# Side-chain substitutions in a minibinder against a Rhizobium Knr4/Smi1-like protein

The target was a Knr4/Smi1-like domain-containing protein from Rhizobium, and the sequence may represent one domain of it. The site combined nonpolar residues, acidic side chains and exposed backbone across helices, strands and loops. All structures and outcomes were computed, and no affinity measurement supports them.

Target sequence: MTTLDAILRSGRVESFGKATSAALERLVNEHGVYLSQDYIHFLTRCNGLRTTFDFDGVKQLGLSMALADINTFYGVENGRDYADLLTIIPKMDASGRELLDFAPPIAVGGDFCTFVEITEGSRVGEIMYTDGEMYWGYFEEADTDWTNTPDALISTFIEHGFFMPIAPSFNALLEMYGKLV

Starting 73-residue minibinder: GQEYLTELNLILLDIVFELKDKLKTEEDYESLEKKLMDAANRILARVKDKVDDVMKKQMINMAKMALRVVRRQ

Predicted starting complex, target first:
């Protein structure tokens, strides 16, 4: 039984169907986001999840405290506006839209604190936990030089606390989360 | 280096779990913040010669993240 199968059978999540190839193509074509093979496999199995918080489980297993914050894994055209990338990405403030070029969203927690998957540079595949007001709203790092390499931008965002590395891949994130359900 | 982040995470979790059900006032959260930051700074002082500047910032930011997560609970 795969980790995703265990999560889906746990009774602790609500899944939102299965993404169609057409929906995935629309997301990529309309917003230029890269989708990793790990995330595509997830989307074709469950197209997003609504999750139950388990703070005590995070403590007992010694996992990153950020995992306690997850309440939704995003999908595409899944009938849940709050969990649908095609609905939420257009709401992103223009000031931070370059983040989509190398750090598209895959999950979210409270106050829109967002989990992103890195898609460019030496950290490709890594999952970062981000400040949701800054990710979705006005991007306060106004001195950011978007012509810098993705590696330089990511290093700066980690140093400033805007990005916090959580997992080396989407599947690693699912394995950590699977221990909670 | 990652072993120090793992160690800090466990220490921060212990502090949070000791106090999470006792947080009633803003003063309680300020006290929690101080405890979390003190823990990060104690580990940082011990390992500062073994970690780079980015990891030093990550350790401080891990403590700040712990406070943010607790406040949303």
């Amino acid at each position: 039984m795969t980790t995703l199968d265990a999560i889906l059978r746990s009774g602790r999540v609500e899944s939102f169907g299965k993404a169609t190839s057409a929906a995935l193509e629309r997301l990529v074509n309309e917003h230029g986001v890269y989708l990793s093979q790990d995330y595509i496999h997830f989307l074709t199995r469950c197209n997003g999840l609504r999750t139950t918080f388990d703070f005590d489980g995070v403590k007992q297993l010694g996992l990153s405290m950020a995992l306690a914050d997850i309440n939704t894994f995003y999908g595409v055209e899944n009938g849940r506006d709050y969990a649908d990338l095609l609905t939420i990405i257009p709401k992103m403030d223009a000031s931070g839209r370059e983040l989509l070029d190398f750090a598209p969203p895959i999950a979210v927690g409270g106050d829109f604190c967002t989990f992103v998957e890195i898609t460019e540079g030496s950290r490709v595949g890594e999952i970062m936990y981000t400040d949701g007001e800054m990710y979705w709203g006005y991007f306060e790092e106004a001195d950011t030089d978007w012509t810098n390499t993705p590696d330089a931008l990511i290093s700066t965002f980690i140093e400033h606390g805007f990005f916090m590395p959580i997992a080396p891949s989407f599947n690693a994130l699912l394995e950590m989360y699977g221990k909670l359900v | 280096g990652q072993e120090y982040l793992t160690e800090l995470n466990l220490i921060l979790l212990d502090i949070v779990f000791e106090l999470k059900d006792k947080l009633k006032t803003e003063e309680d959260y300020e006290s929690l913040e101080k405890k979390l930051m003190d823990a990060a700074n104690r580990i940082l002082a011990r390992v500062k010669d073994k970690v780079d500047d980015v990891m030093k910032k990550q350790m401080i930011n891990m403590a700040k993240m712990a406070l943010r997560v607790v406040r949303r609970q």

Initially, binder helix 1 lay along target F55, K59, G62 and M65. Helix 3 ran from target I158 and E159, past M65 and Y129, to D69 and D111. Each design was made from, and compared with, the best so far, called the parent. Substitutions always refer to the binder.

## 1. V16->P, K20->E, V54->L

These substitutions left predicted affinity about unchanged, and the parent was retained. In helix 1, P16 still touched target F55 but no longer M65, and E20 lost the lysine's contact with F55. In helix 3, L54 reached target M134, E141 and H160 as the pose shifted. Gains and losses may have cancelled.

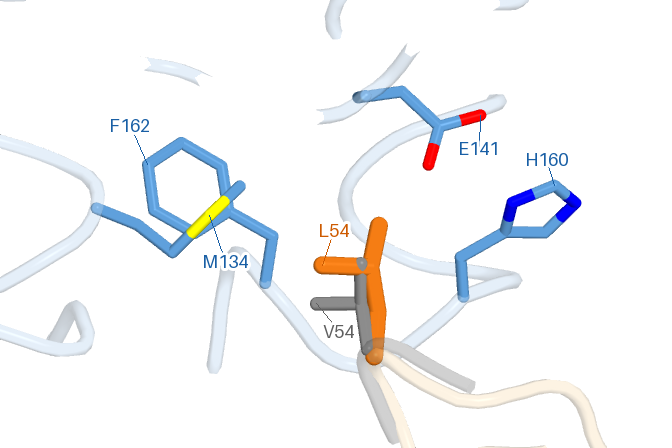
V54->L near target M134, E141, H160 and F162, with the old binder laid onto the new pose; close-ups show old side chains gray, new ones orange and target residues blue. Throughout, dashed lines are the polar contacts of just the one model drawn; only those that persist from model to model count as bonds in the text.

## 2. Y4->L, M65->R, V69->I, Q73->R

This design was predicted to bind far more weakly and was discarded. No reliable pose emerged. Binder M65, in helix 3, had rested among target M65, A66, Y129 and M164, a largely nonpolar patch where a charge is plausibly costly. V69 had also touched target M65, whereas Y4 and Q73 had made little or no contact.

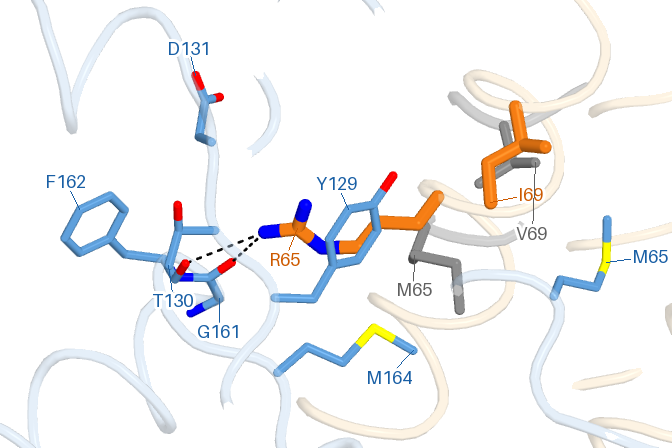
M65->R and V69->I beside target M65, Y129 and M164.

## 3. K20->R, M65->F, R68->L, Q73->S

Predicted affinity was much lower, so the parent stood. The binder could not be placed with confidence. K20 had leaned on target F55, while R68 and Q73 had only grazed the target. Phenylalanine kept position 65 nonpolar, but its rigid ring may have fitted less well than flexible methionine. That substitution was not isolated.

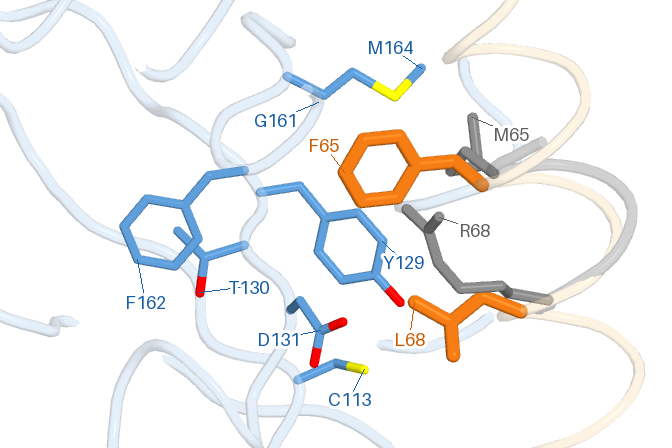
M65->F and R68->L near target C113, Y129, D131 and M164.

## 4. Q58->L, M65->V, V69->Y

These helix 3 substitutions were expected to hurt greatly and were dropped. The model found no dependable arrangement. Q58 had contacted target I158, and binder M65 and V69 had both met target M65. Valine may have been too short at 65, or tyrosine too bulky at 69. Every replacement of binder M65 had fared badly, though always alongside other substitutions.

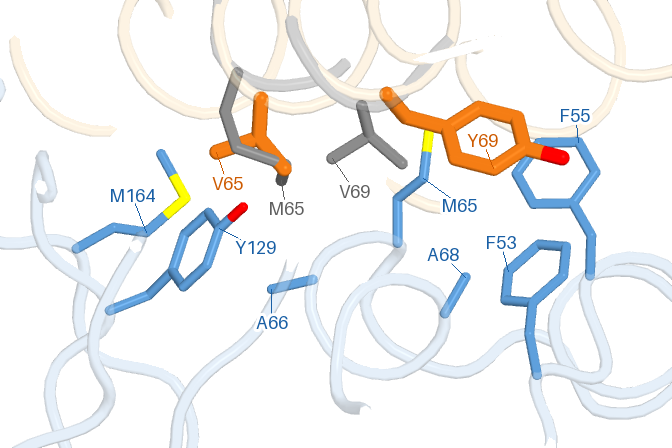
M65->V and V69->Y near target F55, M65, A66 and Y129, with the variant laid onto the earlier pose.

## 5. L12->A, L13->K, R72->Y

The combination was predicted to impair binding severely and was not kept. Its pose was unresolved. In helix 1, L12 had been marginal, but L13 had lain against target K59, G62 and M65, so lysine there risked repulsion from K59. In helix 3, tyrosine could not reproduce the salt bridge between R72 and target D69.

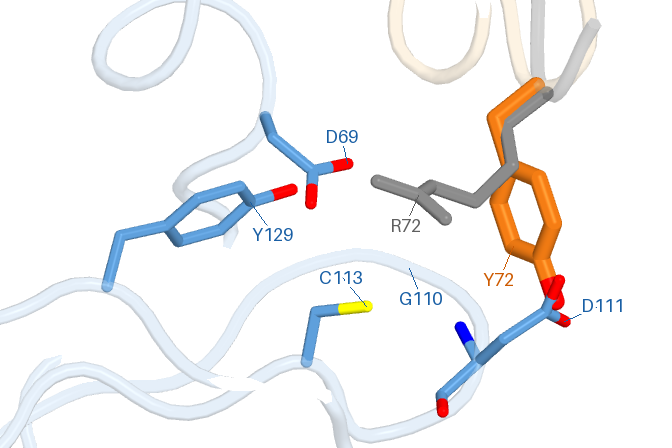
R72->Y near target D69, D111 and Y129, with the variant laid onto the earlier pose.

## 6. D52->T

With this single substitution, the binder was predicted to bind far more tightly, and it became the parent. D52, in the loop before helix 3, had made no lasting contact. T52 sat against target H160 and hydrogen-bonded to its backbone. The pose shifted: helix 1 left target G62, and binder Q2 gained hydrogen bonds to the backbone of target I158 and F163. Removing a negative charge may also have eased the approach to this acidic region.

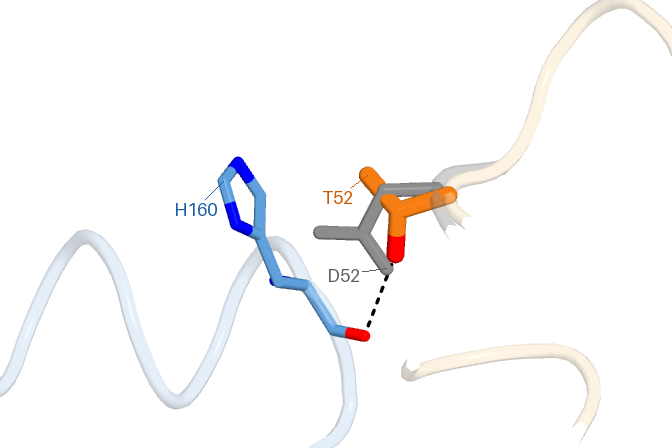
D52->T at target H160, with the old binder laid onto the new pose.

## 7. Q2->M, L5->K, R72->E, Q73->N

A large drop in predicted affinity ruled this design out. No trustworthy pose was obtained. Near the N-terminus, methionine could not replace the hydrogen bonds of Q2, and lysine added charge where L5 had met target M164. At the C-terminus, Q73 had touched target F55, and R72 had donated hydrogen bonds to the backbone of target T51, A68, D69 and I70. Glutamate cannot do so and would probably repel D69.

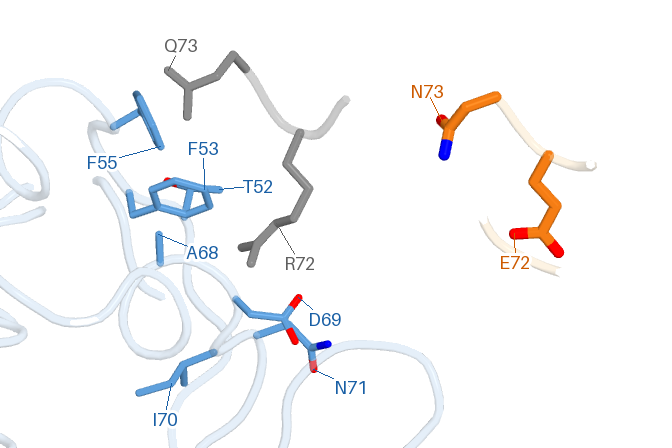
R72->E and Q73->N near target F55, A68, D69 and I70, with the variant laid onto the earlier pose.

## 8. G1->P, V54->T, M55->F, Q58->R

Together these were predicted to improve binding, and all were carried forward. T54 retained valine's contacts with target M134 and F162 while its hydroxyl bonded to E141. R58 extended glutamine's hydrogen bonding from the backbone of target G161 to that of Y129 and F162, a role suited to arginine's long, donor-rich side chain. Binder F55 preserved a backbone hydrogen bond with target H160, and P1 met target E159. Binder N61 gained a bond to target D131, although T52 lost its bond to H160. Credit could not be divided among the substitutions.

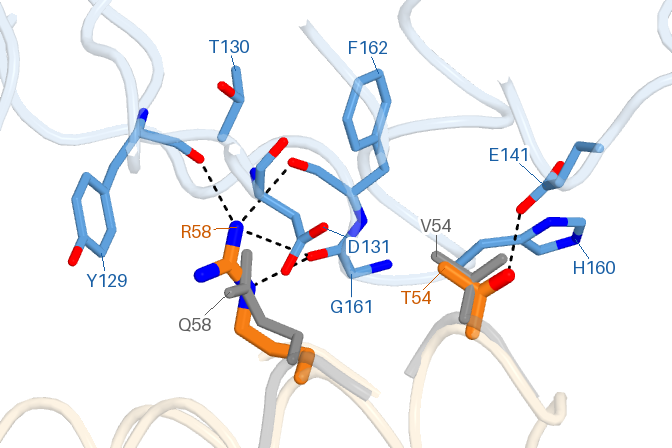
Q58->R and V54->T among target Y129, E141, H160, G161 and F162.

## 9. V16->I, T54->A, R58->F

This set was predicted to be very harmful and was rejected. I16 contacted target F55 as valine had. A54, however, barely reached target H160, and F58 touched only target M164, losing arginine's hydrogen bonds. Binder F55 also lost its backbone bond to H160. The cost therefore probably lay at the start of helix 3.

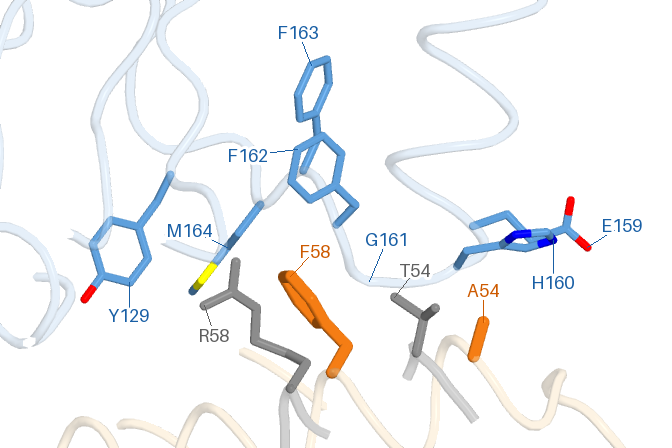
R58->F and T54->A near target Y129, H160, G161 and M164.

## 10. T52->D, T54->S, F55->M, R58->Q

Binding was predicted to be much weaker, leaving the parent in place. Positions 52, 55 and 58 had reverted to their starting residues. D52, S54 and M55 held no stable contacts, and Q58 returned to target I158. The pose shifted, bringing helix 1 back to target G62. The segment around position 54 thus appeared to anchor the parent's pose.

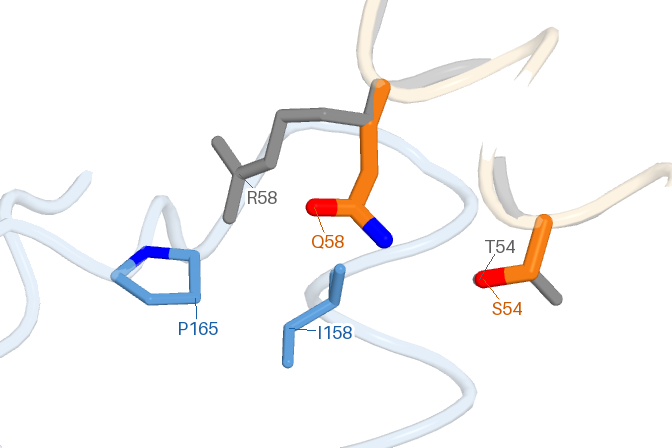
R58->Q and T54->S with target I158 and P165, the old binder laid onto the new pose.

## 11. T54->A

Alone, this substitution was expected to hurt, so threonine stayed. Alanine lost the hydrogen bond to target E141 and the contacts with M134 and F162, suggesting that threonine's hydroxyl, its bulk or both mattered. The penalty was smaller than in design 9, which implicated another substitution there, most likely R58->F.

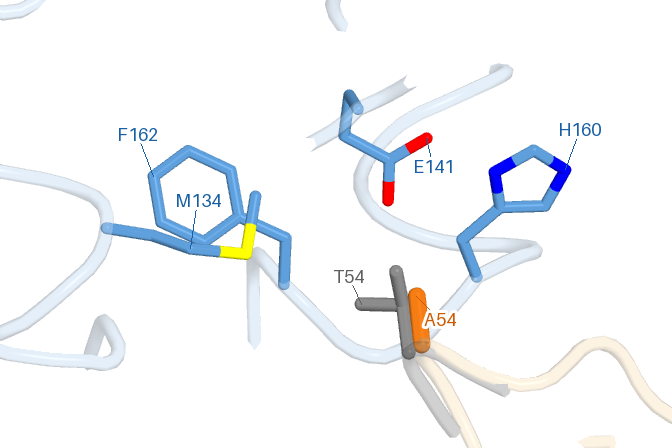
T54->A facing target M134, E141, H160 and F162.

## 12. T52->H, T54->I, R68->Y

Predicted affinity fell sharply, and none of these was adopted. H52 still touched target H160. I54 kept contact with target M134 and F162 but could not hydrogen-bond to E141. Later in helix 3, Y68 bonded to target N71 but gave up arginine's salt bridges with D69 and D111. Poorer pairing with the target's acidic residues was a plausible cause.

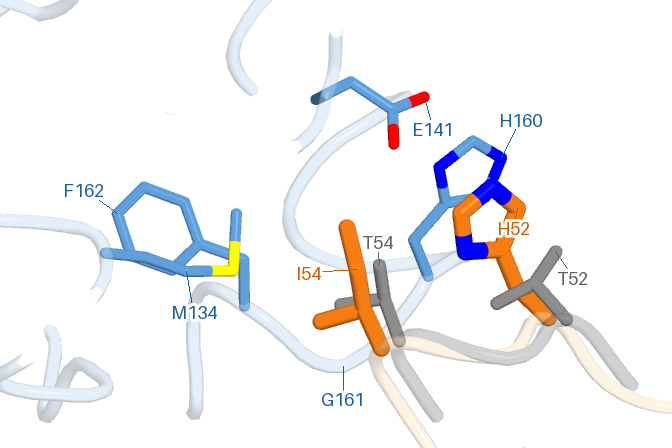
T54->I and T52->H near target M134, E141, H160 and F162.

## 13. F17->H

The substitution was predicted to be harmless but offered no clear gain, so F17 remained. Both rings lay against target K59 from helix 1. This contact apparently tolerated a smaller, more polar ring.

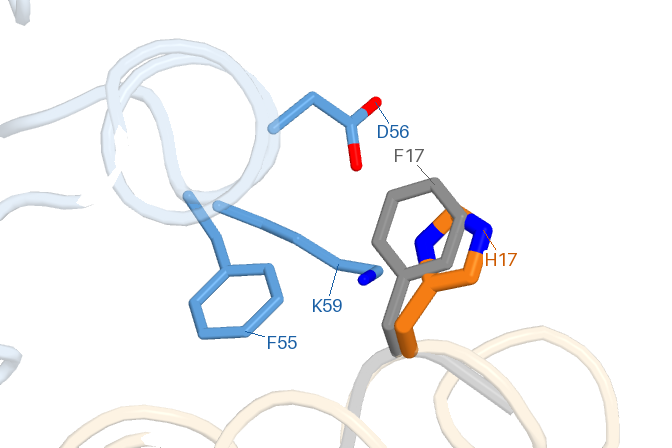
F17->H beside target F55, D56 and K59.

## 14. Q2->F, A66->F, Q73->R

This design was predicted to bind more tightly and replaced the parent. C-terminal R73 kept glutamine's contact with target F55 and added a salt bridge to D56. In helix 3, F66 presented a larger nonpolar surface to target M65. Elsewhere, binder F17 gained contact with target F55 and D56, and V69 with target M65. F2 lost glutamine's hydrogen bonds and had no persistent contact, so the benefit more likely came from positions 66 or 73, although neither was isolated.

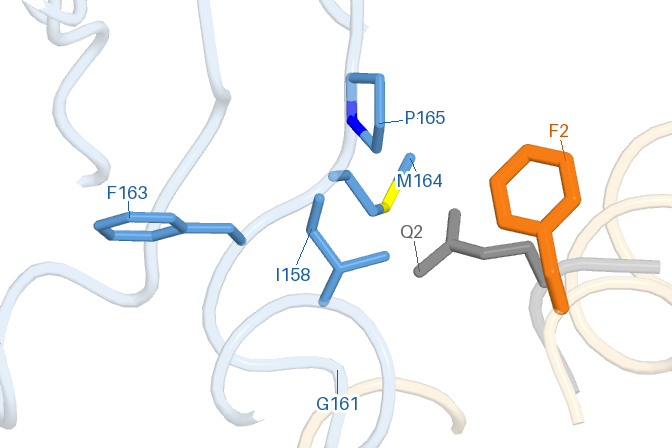
Q2->F near target I158, F163 and P165.

## 15. T52->H, R72->Y, R73->H

Predicted affinity was lower, and the parent was kept. H52 touched target E141 as well as H160. Y72 disengaged, losing arginine's salt bridge to target D69 and its bonds to the A68 and D69 backbone. H73 stayed on target F55 but lost the D56 salt bridge. A new bridge from binder K57 to target E140 apparently did not compensate.

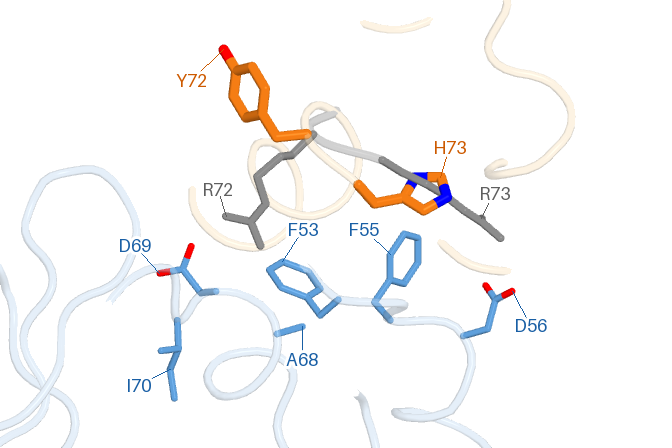
R73->H and R72->Y near target F55, D56, A68 and D69.

## 16. P1->R, T54->R, R68->L, V70->M

These substitutions were predicted to impair binding greatly and were set aside. The modelled placement was too uncertain to interpret. Arginine may have been too large for the space T54 occupied among target M134, E141, H160 and F162, and leucine could not maintain the salt bridges of R68. P1 and V70 had touched target E159 and F55, respectively.

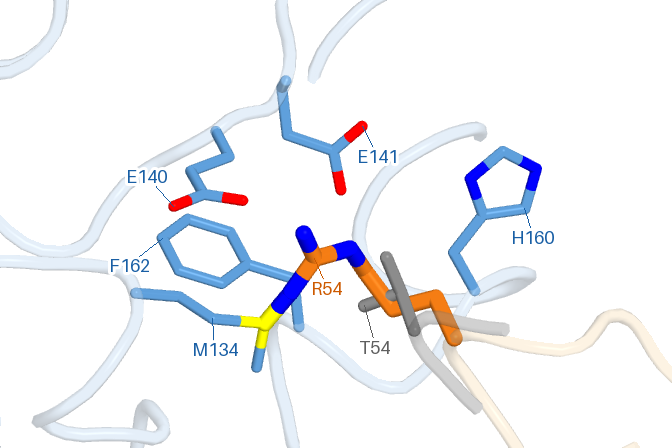
T54->R near target M134, E141, H160 and F162.

## 17. N61->L

Predicted binding was essentially the same, and asparagine was retained. Leucine in helix 3 exchanged a hydrogen bond with target D131 for simple contact with it, suggesting that the bond contributed little net benefit.

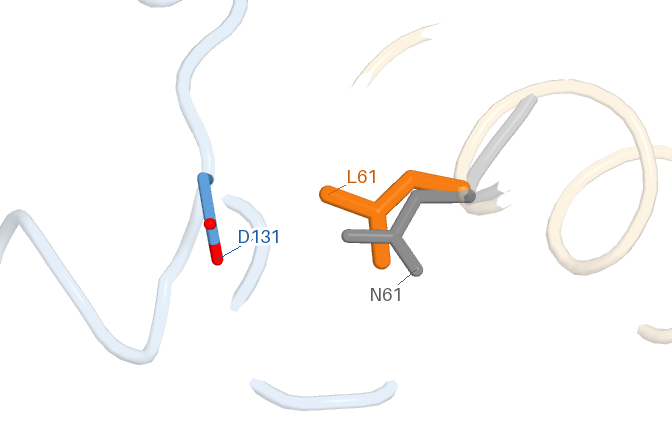
N61->L beside target D131.

## The resulting binder and the target's preferences

Design 14 was the best overall, with a confidently modelled interface and predicted binding far tighter than at the start. It carried G1->P, Q2->F, D52->T, V54->T, M55->F, Q58->R, A66->F and Q73->R.

Final sequence: PFEYLTELNLILLDIVFELKDKLKTEEDYESLEKKLMDAANRILARVKDKVTDTFKKRMINMAKMFLRVVRRR

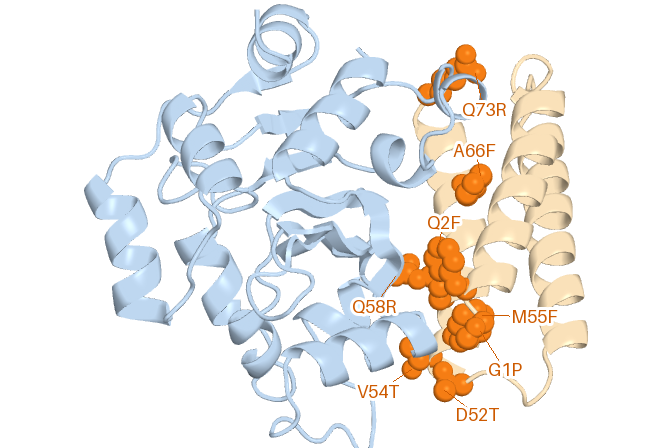
The final complex, with the target pale blue, the binder pale orange and side chains that differ from the start as orange spheres.

The predictions favored an interface carried mainly by binder helix 3 and its flanking loops. The clearest evidence was for threonine over aspartate at 52, beside target H160, and threonine over alanine at 54, where a compact side chain could both meet target M134 and F162 and hydrogen-bond to E141.

Combined substitutions gave less direct support for the rest. They favored arginine at 58, bonding to the backbone of target Y129, G161 and F162, and nonpolar M65, F66 and V69 around target M65. They also favored arginines at 68, 72 and 73, paired with target D69, D111 and D56. Positions 17 and 61 tolerated histidine and leucine, respectively.

The predictions argued against an acidic residue at 52, shrinking T54 and, more tentatively, replacing binder M65 or removing the arginines that engaged the target's carboxylates and exposed backbone.